Mutations in a minibinder against Rho GTPase-activating protein 21

The target is the Rho-GAP domain of human Rho GTPase-activating protein 21.

Target sequence: VRLDDCPPAHTNRYIPLIVDICCKLVEERGLEYTGIYRVPGNNAAISSMQEELNKGMADIDIQDDKWRDLNVISSLLKSFFRKLPEPLFTNDKYADFIEANRKEDPLDRLKTLKRLIHDLPEHHYETLKFLSAHLKTVAENSEKNKMEPRNLAIVFGPTLVRTSEDNMTHMVTHMPDQYKIVETLIQHHDWFF

Starting binder sequence: PSKKEFEAFLAALEQQLYRVPGLSDKKAKEILEEVRNDHEYAKNNRDGLLEIMIQVILDADMQ

Co-folded model of the target and the binder:
Amino acid sequence: VRLDDCPPAHTNRYIPLIVDICCKLVEERGLEYTGIYRVPGNNAAISSMQEELNKGMADIDIQDDKWRDLNVISSLLKSFFRKLPEPLFTNDKYADFIEANRKEDPLDRLKTLKRLIHDLPEHHYETLKFLSAHLKTVAENSEKNKMEPRNLAIVFGPTLVRTSEDNMTHMVTHMPDQYKIVETLIQHHDWFF
Amino acid sequence: PSKKEFEAFLAALEQQLYRVPGLSDKKAKEILEEVRNDHEYAKNNRDGLLEIMIQVILDADMQ
């Protein structure tokens, strides 16, 4: 399902409801959970929850036992972004983002990244803004959860900043750029958004 | 993935494994061999290989 075709959050029609729910639950229940986003959920539980969500999101009860496992919730969020037909940072801007990250002048690098982010389609921009704010909140609790901006960026970077080309190629050549971009966004959230 | 692409992945993974605190060179090579063997039997497991790399990088950065 394309990002702009997802059921929207009640508070912001530009972001997917599943992103809003997962981020909210992590912020309410998991900010002090060691290794949040790092620890994978049980694959069978993830698949079962994904099937239920595909049937419809109107009947979601976040107090249900299914929504108690933070590792499943975090895995659902990561899986959502991985399965998008177009990546959050878009396929069209992928090369521009990699090139921007490789600029030697730090100020030029930050300014170029900001321009690229603000040129994203509105659903992509608003969802990235929301996710970046969430990851900043998680990182602010890193003394307890042990997930600093770099750790979160390593988890999310390759999933958010990607191209339709072979993922093996990206693992060798672009992965450091992919996570450095996301790390930069988390560290400088207020400047970018 | 092509054989060349997979070997490049394994080389990159090896470099990250050497950065993991407390992991011997012998253990790193054992892990690499396990990944090589699993890939030969688990075709189209690119997401799994990515997850392995992510976890190794996180382990290497455990400071």
């Amino acid at each position: 399902v394309r990002l702009d075709d997802c059921p929207p959050a009640h508070t912001n029609r530009y972001i997917p409801l599943i992103v809003d729910i997962c981020c909210k639950l992590v912020e309410e229940r998991g900010l002090e959970y060691t290794g949040i986003y790092r620890v994978p959920g049980n694959n069978a539980a993830i698949s079962s929850m994904q099937e239920e969500l595909n049937k419809g999101m109107a009947d979601i009860d976040i107090q249900d036992d299914k929504w108690r496992d933070l590792n499943v919730i975090s895995s659902l969020l990561k899986s959502f972004f991985r399965k998008l037909p177009e990546p959050l940072f878009t396929n069209d801007k992928y090369a521009d983002f990699i090139e921007a990250n490789r600029k030697e002048d730090p100020l030029d690098r930050l300014k170029t990244l900001k321009r690229l982010i603000h040129d994203l389609p509105e659903h992509h921009y608003e969802t990235l803004k929301f996710l970046s704010a969430h990851l900043k909140t998680v990182a602010e609790n890193s003394e307890k959860n042990k997930m600093e901006p770099r750790n979160l960026a390593i988890v999310f970077g390759p999933t958010l900043v990607r191209t339709s080309e072979d993922n093996m190629t990206h693992m060798v050549t672009h992965m450091p750029d992919q996570y450095k971009i996301v790390e930069t966004l988390i560290q400088h959230h207020d400047w970018f958004f | 993935p092509s054989k060349k692409e997979f070997e490049a992945f394994l080389a990159a993974l090896e470099q990250q494994l050497y950065r993991v605190p407390g992991l011997s060179d012998k253990k790193a090579k054992e892990i690499l061999e396990e990944v090589r063997n699993d890939h030969e039997y688990a075709k189209n497991n690119r997401d799994g290989l990515l997850e392995i790399m992510i976890q190794v990088i996180l382990d290497a950065d455990m400071q």

All structures and outcomes described here are computed predictions that have not been verified by measurement.

1. Glu51→Leu is predicted to be strongly affinity-enhancing. Glu51, on the binder's third helix, forms a salt bridge with target Arg82, and leucine rests against that same arginine instead. Nonpolar contact with the arginine's long side chain may be worth more here than the ion pair, although the binder's first helix also gains contacts with target Val172 and Pro176. This design becomes the parent sequence.

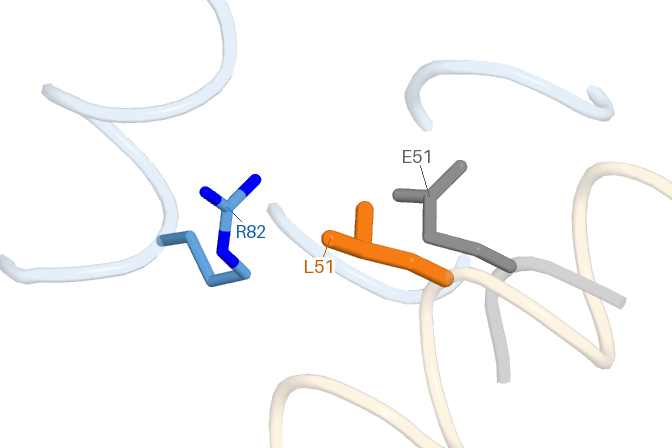
Glu51→Leu beside target Arg82, with the old side chain in gray, the new one in orange and the target in blue. Each close-up shows one of several predicted models, with close polar atoms joined by dashes; the text goes by what most predictions agree on, which may be fewer bonds.

2. Ala12→Ile is expected to render the binder far less potent at binding the target. On the first helix, alanine sits against target Thr169 and Val172, whereas isoleucine reaches Met168, Met171 and Val172. Binder Phe9 loses its hold on target Met171 and Val172, suggesting that the larger side chain crowds out its neighbor. Ala12 stays.

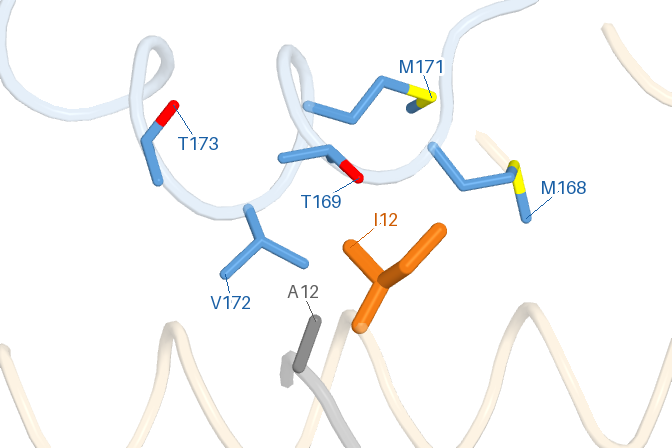
Ala12→Ile with target Met168, Thr169, Met171, Val172 and Thr173.

3. In terms of predicted binding, Met62→Thr is a large step backward from the parent sequence. Near the end of the third helix, methionine lies across target Arg38, Met147 and Asn151, while threonine only grazes Arg38. It is probably too short to cover this patch, and Met62 is kept.

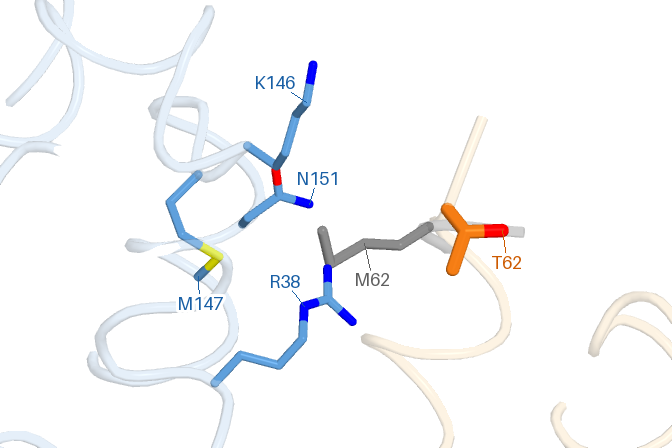
Met62→Thr with target Arg38, Lys146, Met147 and Asn151.

4. Computed binding for Asp47→Glu is essentially unaltered. The aspartate, on the third helix, already touches target Arg82, and the longer glutamate adds a salt bridge to it, while binder Phe9 loses contact with target Met171. The new ion pair may barely repay the cost of displacing water. The parent sequence is unchanged.

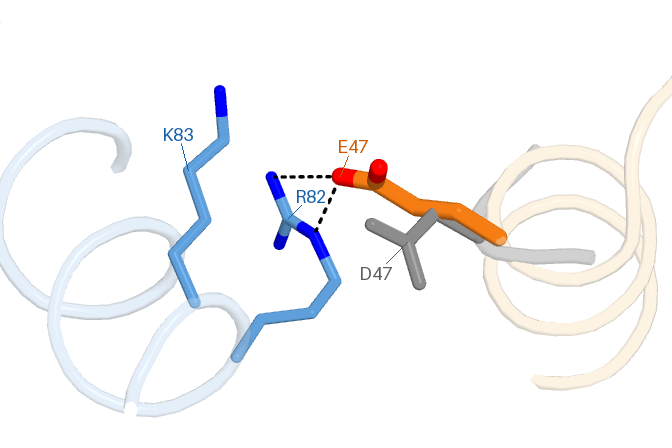
Asp47→Glu with target Arg82 and Lys83.

5. Leu58→Tyr is modelled as strongly affinity-reducing. This third-helix leucine nestles among target Arg38, Asn151, Ile154 and Val155. Tyrosine keeps those partners, reaches Met147 and hydrogen-bonds to Asn151, but binder Leu50, Ile54 and Asp61 lose packing against target Met171, Val155 and Arg150, respectively. The ring seems too bulky to let the rest of the helix seat properly, and Leu58 remains.

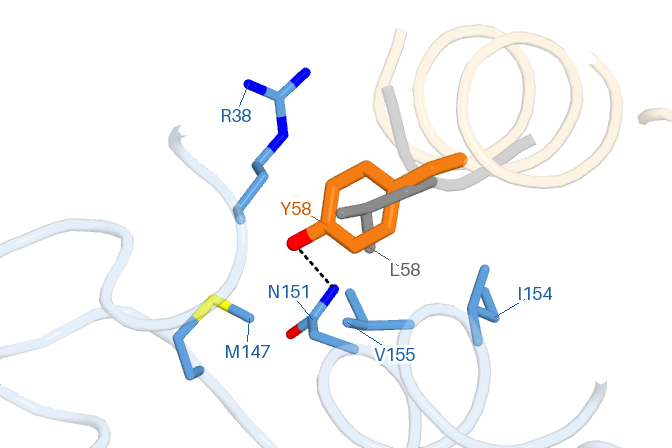
Leu58→Tyr with target Arg38, Met147, Asn151, Ile154 and Val155.

6. Asp61→Phe is predicted to make the binder more potent at binding the target. Late in the third helix, aspartate contacts target Ile154 and forms a salt bridge with Arg150. Phenylalanine gives up the charge pairing, still lies against both residues and extends to target Tyr179. The broader nonpolar contact likely explains the gain, and Phe61 joins Leu51 in the parent sequence.

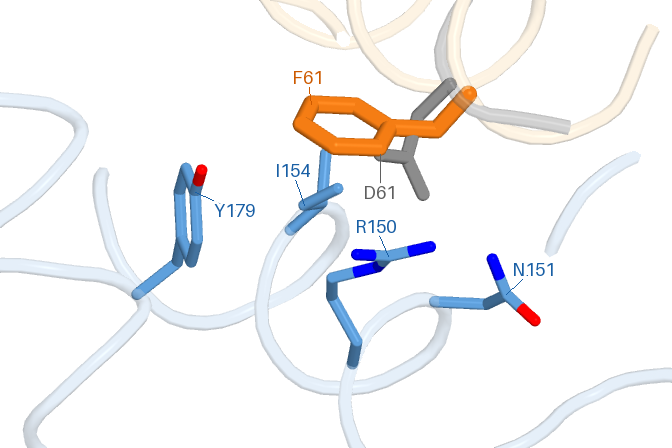
Asp61→Phe with target Arg150, Asn151, Ile154 and Tyr179.

7. For modelled binding, Asn44→Leu/Asp47→Glu is neither a gain nor a loss relative to the parent sequence. Binder position 44 lies in a loop and has no lasting contact with the target as either residue. Glu47 again pairs with target Arg82, without evident benefit. Neither mutation is taken forward from this design.

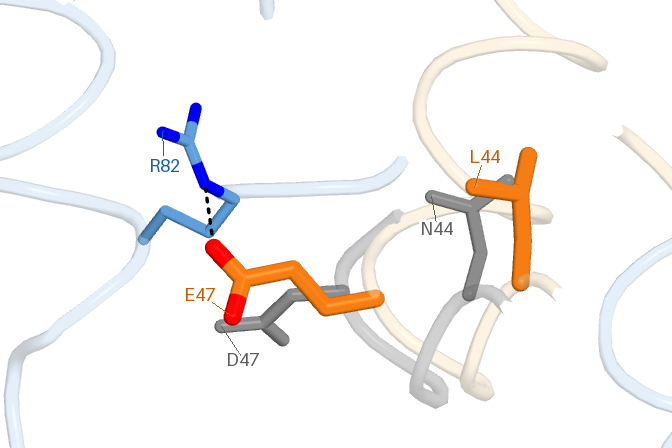
Asn44→Leu/Asp47→Glu with target Arg82.

8. Much weaker binding is computed for Phe9→Thr/Ile54→His. On the first helix, Phe9 leans on target Met171 and Val172, whereas threonine only brushes Met168 and Val172. On the third, Ile54 covers target Val155 and Pro158; histidine keeps Pro158 but turns to Met175 and Tyr179, hydrogen-bonding to the latter. The whole binder shifts on the target. Loss of hydrophobic fit is a plausible cause, but neither mutation can be blamed alone, and both are dropped.

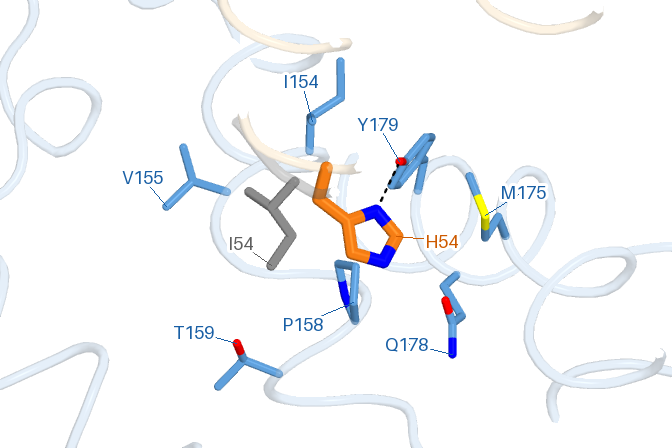
Ile54→His with nearby target residues, including Val155, Pro158, Met175 and Tyr179.

9. The prediction for Phe61→Val is slightly affinity-reducing. Valine retains target Ile154 but cannot reach Arg150 or Tyr179, and binder Met62 loses touch with target Lys146. A small hydrophobic side chain apparently does only part of the ring's job, so Phe61 stays.

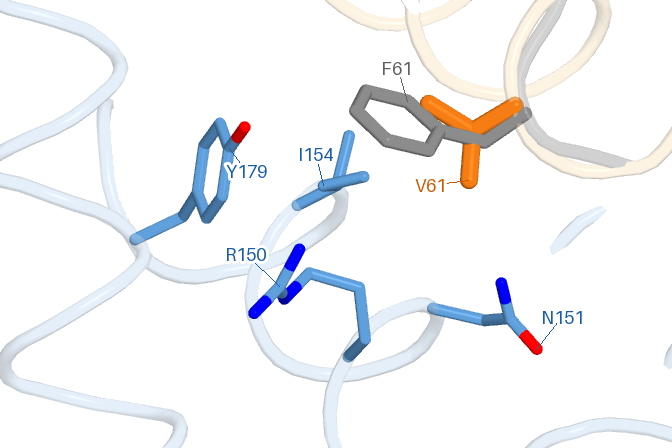
Phe61→Val with target Arg150, Asn151, Ile154 and Tyr179.

10. Glu40→Asp/Asp47→Glu leaves the binder's expected binding potency about where it was. Neither acid at binder loop position 40 engages the target steadily, and Glu47 once more adds a salt bridge to the existing contact with target Arg82. That bridge again seems to count for little, and the parent sequence stands.

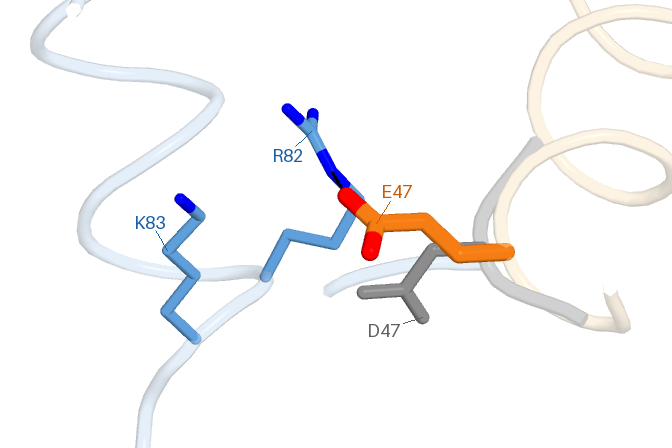
Asp47→Glu with target Arg82 and Lys83.

11. In computed binding, Asp47→Glu/Phe61→Val is a step backward from the parent sequence. Glu47 now bridges to both target Arg82 and Lys83, while Val61 keeps target Ile154 and gives up Arg150 and Tyr179. The single mutations point to the missing ring as the likelier cause, though the drop is larger than with valine alone. The pair is set aside.

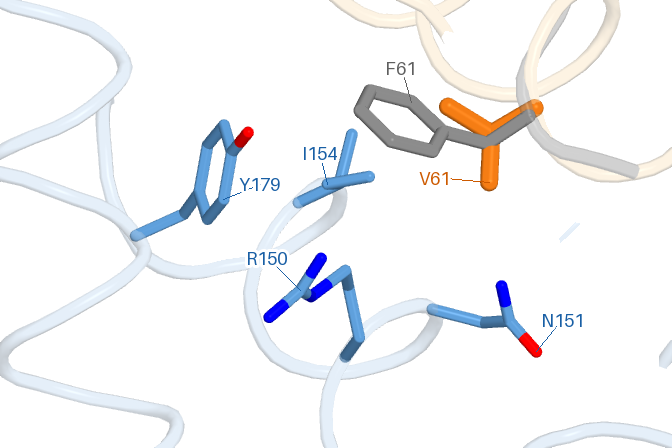
Phe61→Val with target Arg150, Asn151, Ile154 and Tyr179.

12. Weaker binding is computed for Leu13→Val. This first-helix leucine only skims target Val172, and valine makes fuller contact with it. Elsewhere, binder Gln16 loses target Val172 and binder Arg46 loses target Met168 and Met171, while other contacts form. These exchanges do not clearly explain the result, though valine's lower helix propensity may contribute. Leu13 is retained.

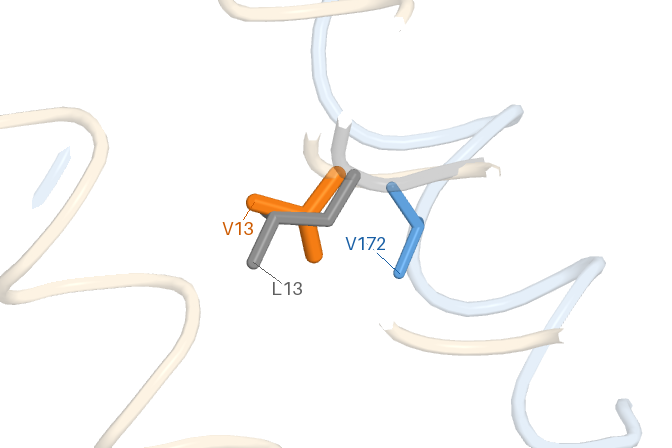
Leu13→Val with target Val172.

13. Met53→Gln is predicted to be affinity-reducing. From the third helix, methionine fits among target Pro158, Met171, Val172 and Met175. Glutamine hydrogen-bonds to the Val172 backbone and still touches Met175, but loses Pro158 and Met171. A polar amide is probably a poor match for this hydrophobic patch, and Met53 stays.

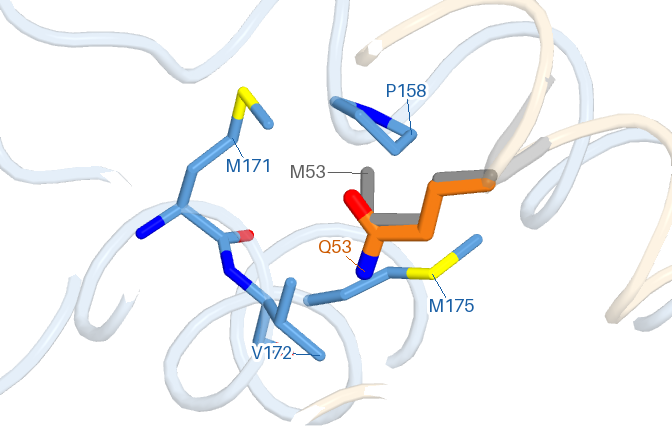
Met53→Gln with target Pro158, Met171, Val172 and Met175.

14. Glu40→Asp/Asn44→Leu is expected to render the binder slightly more potent at binding the target. Neither loop position makes a persistent target contact before or after. Binder Pro1 gains contact with target Met168 as binder Arg46 loses it, which does not account for the improvement. An effect on loop shape is possible, but neither mutation can be credited separately. Both are carried forward.

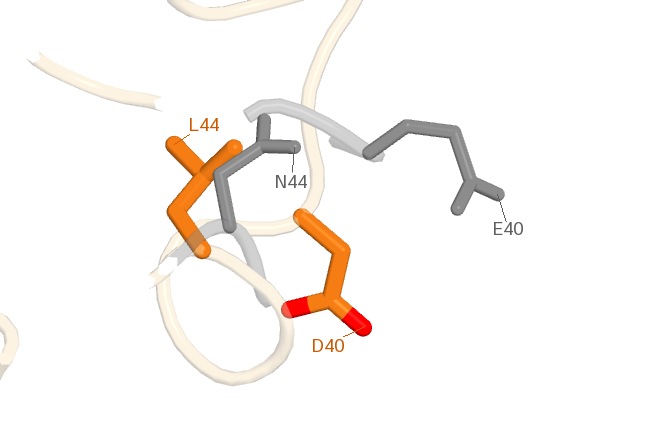
Glu40→Asp/Asn44→Leu, with no target residue near enough to be drawn.

The best design overall carries Glu40→Asp/Asn44→Leu/Glu51→Leu/Asp61→Phe. It is predicted to bind far better than the starting design, and its interface is modelled with confidence.

Final binder sequence: PSKKEFEAFLAALEQQLYRVPGLSDKKAKEILEEVRNDHDYAKLNRDGLLLIMIQVILDAFMQ

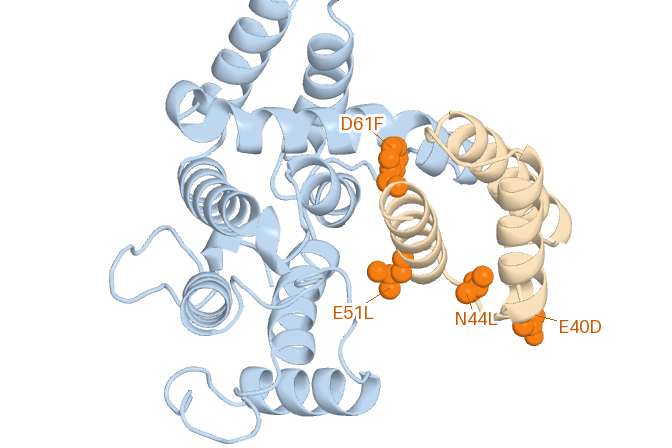
The final complex, with the target in pale blue, the binder in pale orange and the side chains that differ from the start as orange spheres.

The predictions favor a binder whose third helix presents a largely hydrophobic face, even opposite the target's arginines. Leucine at position 51, against target Arg82, and phenylalanine at 61, against target Arg150 and Ile154, both do better than salt-bridging acids. Binder Leu50, Met53, Ile54, Ile57 and Leu58 cover the nonpolar surface formed by target Ile154, Val155, Pro158, Met171 and Met175. A long side chain such as methionine at 62 reaches the patch around target Met147, and binder Asp59 keeps its salt bridge with target Arg38. On the first helix, the favored arrangement near target Val172 is a small Ala12 alongside Phe9 and Leu13.

The predictions argue against extra bulk at binder positions 12 and 58, shorter side chains at 13, 61 and 62, and polar replacements at 53 or at 9 and 54 together. Added hydrogen bonds and salt bridges do not appear to compensate for lost packing on this surface.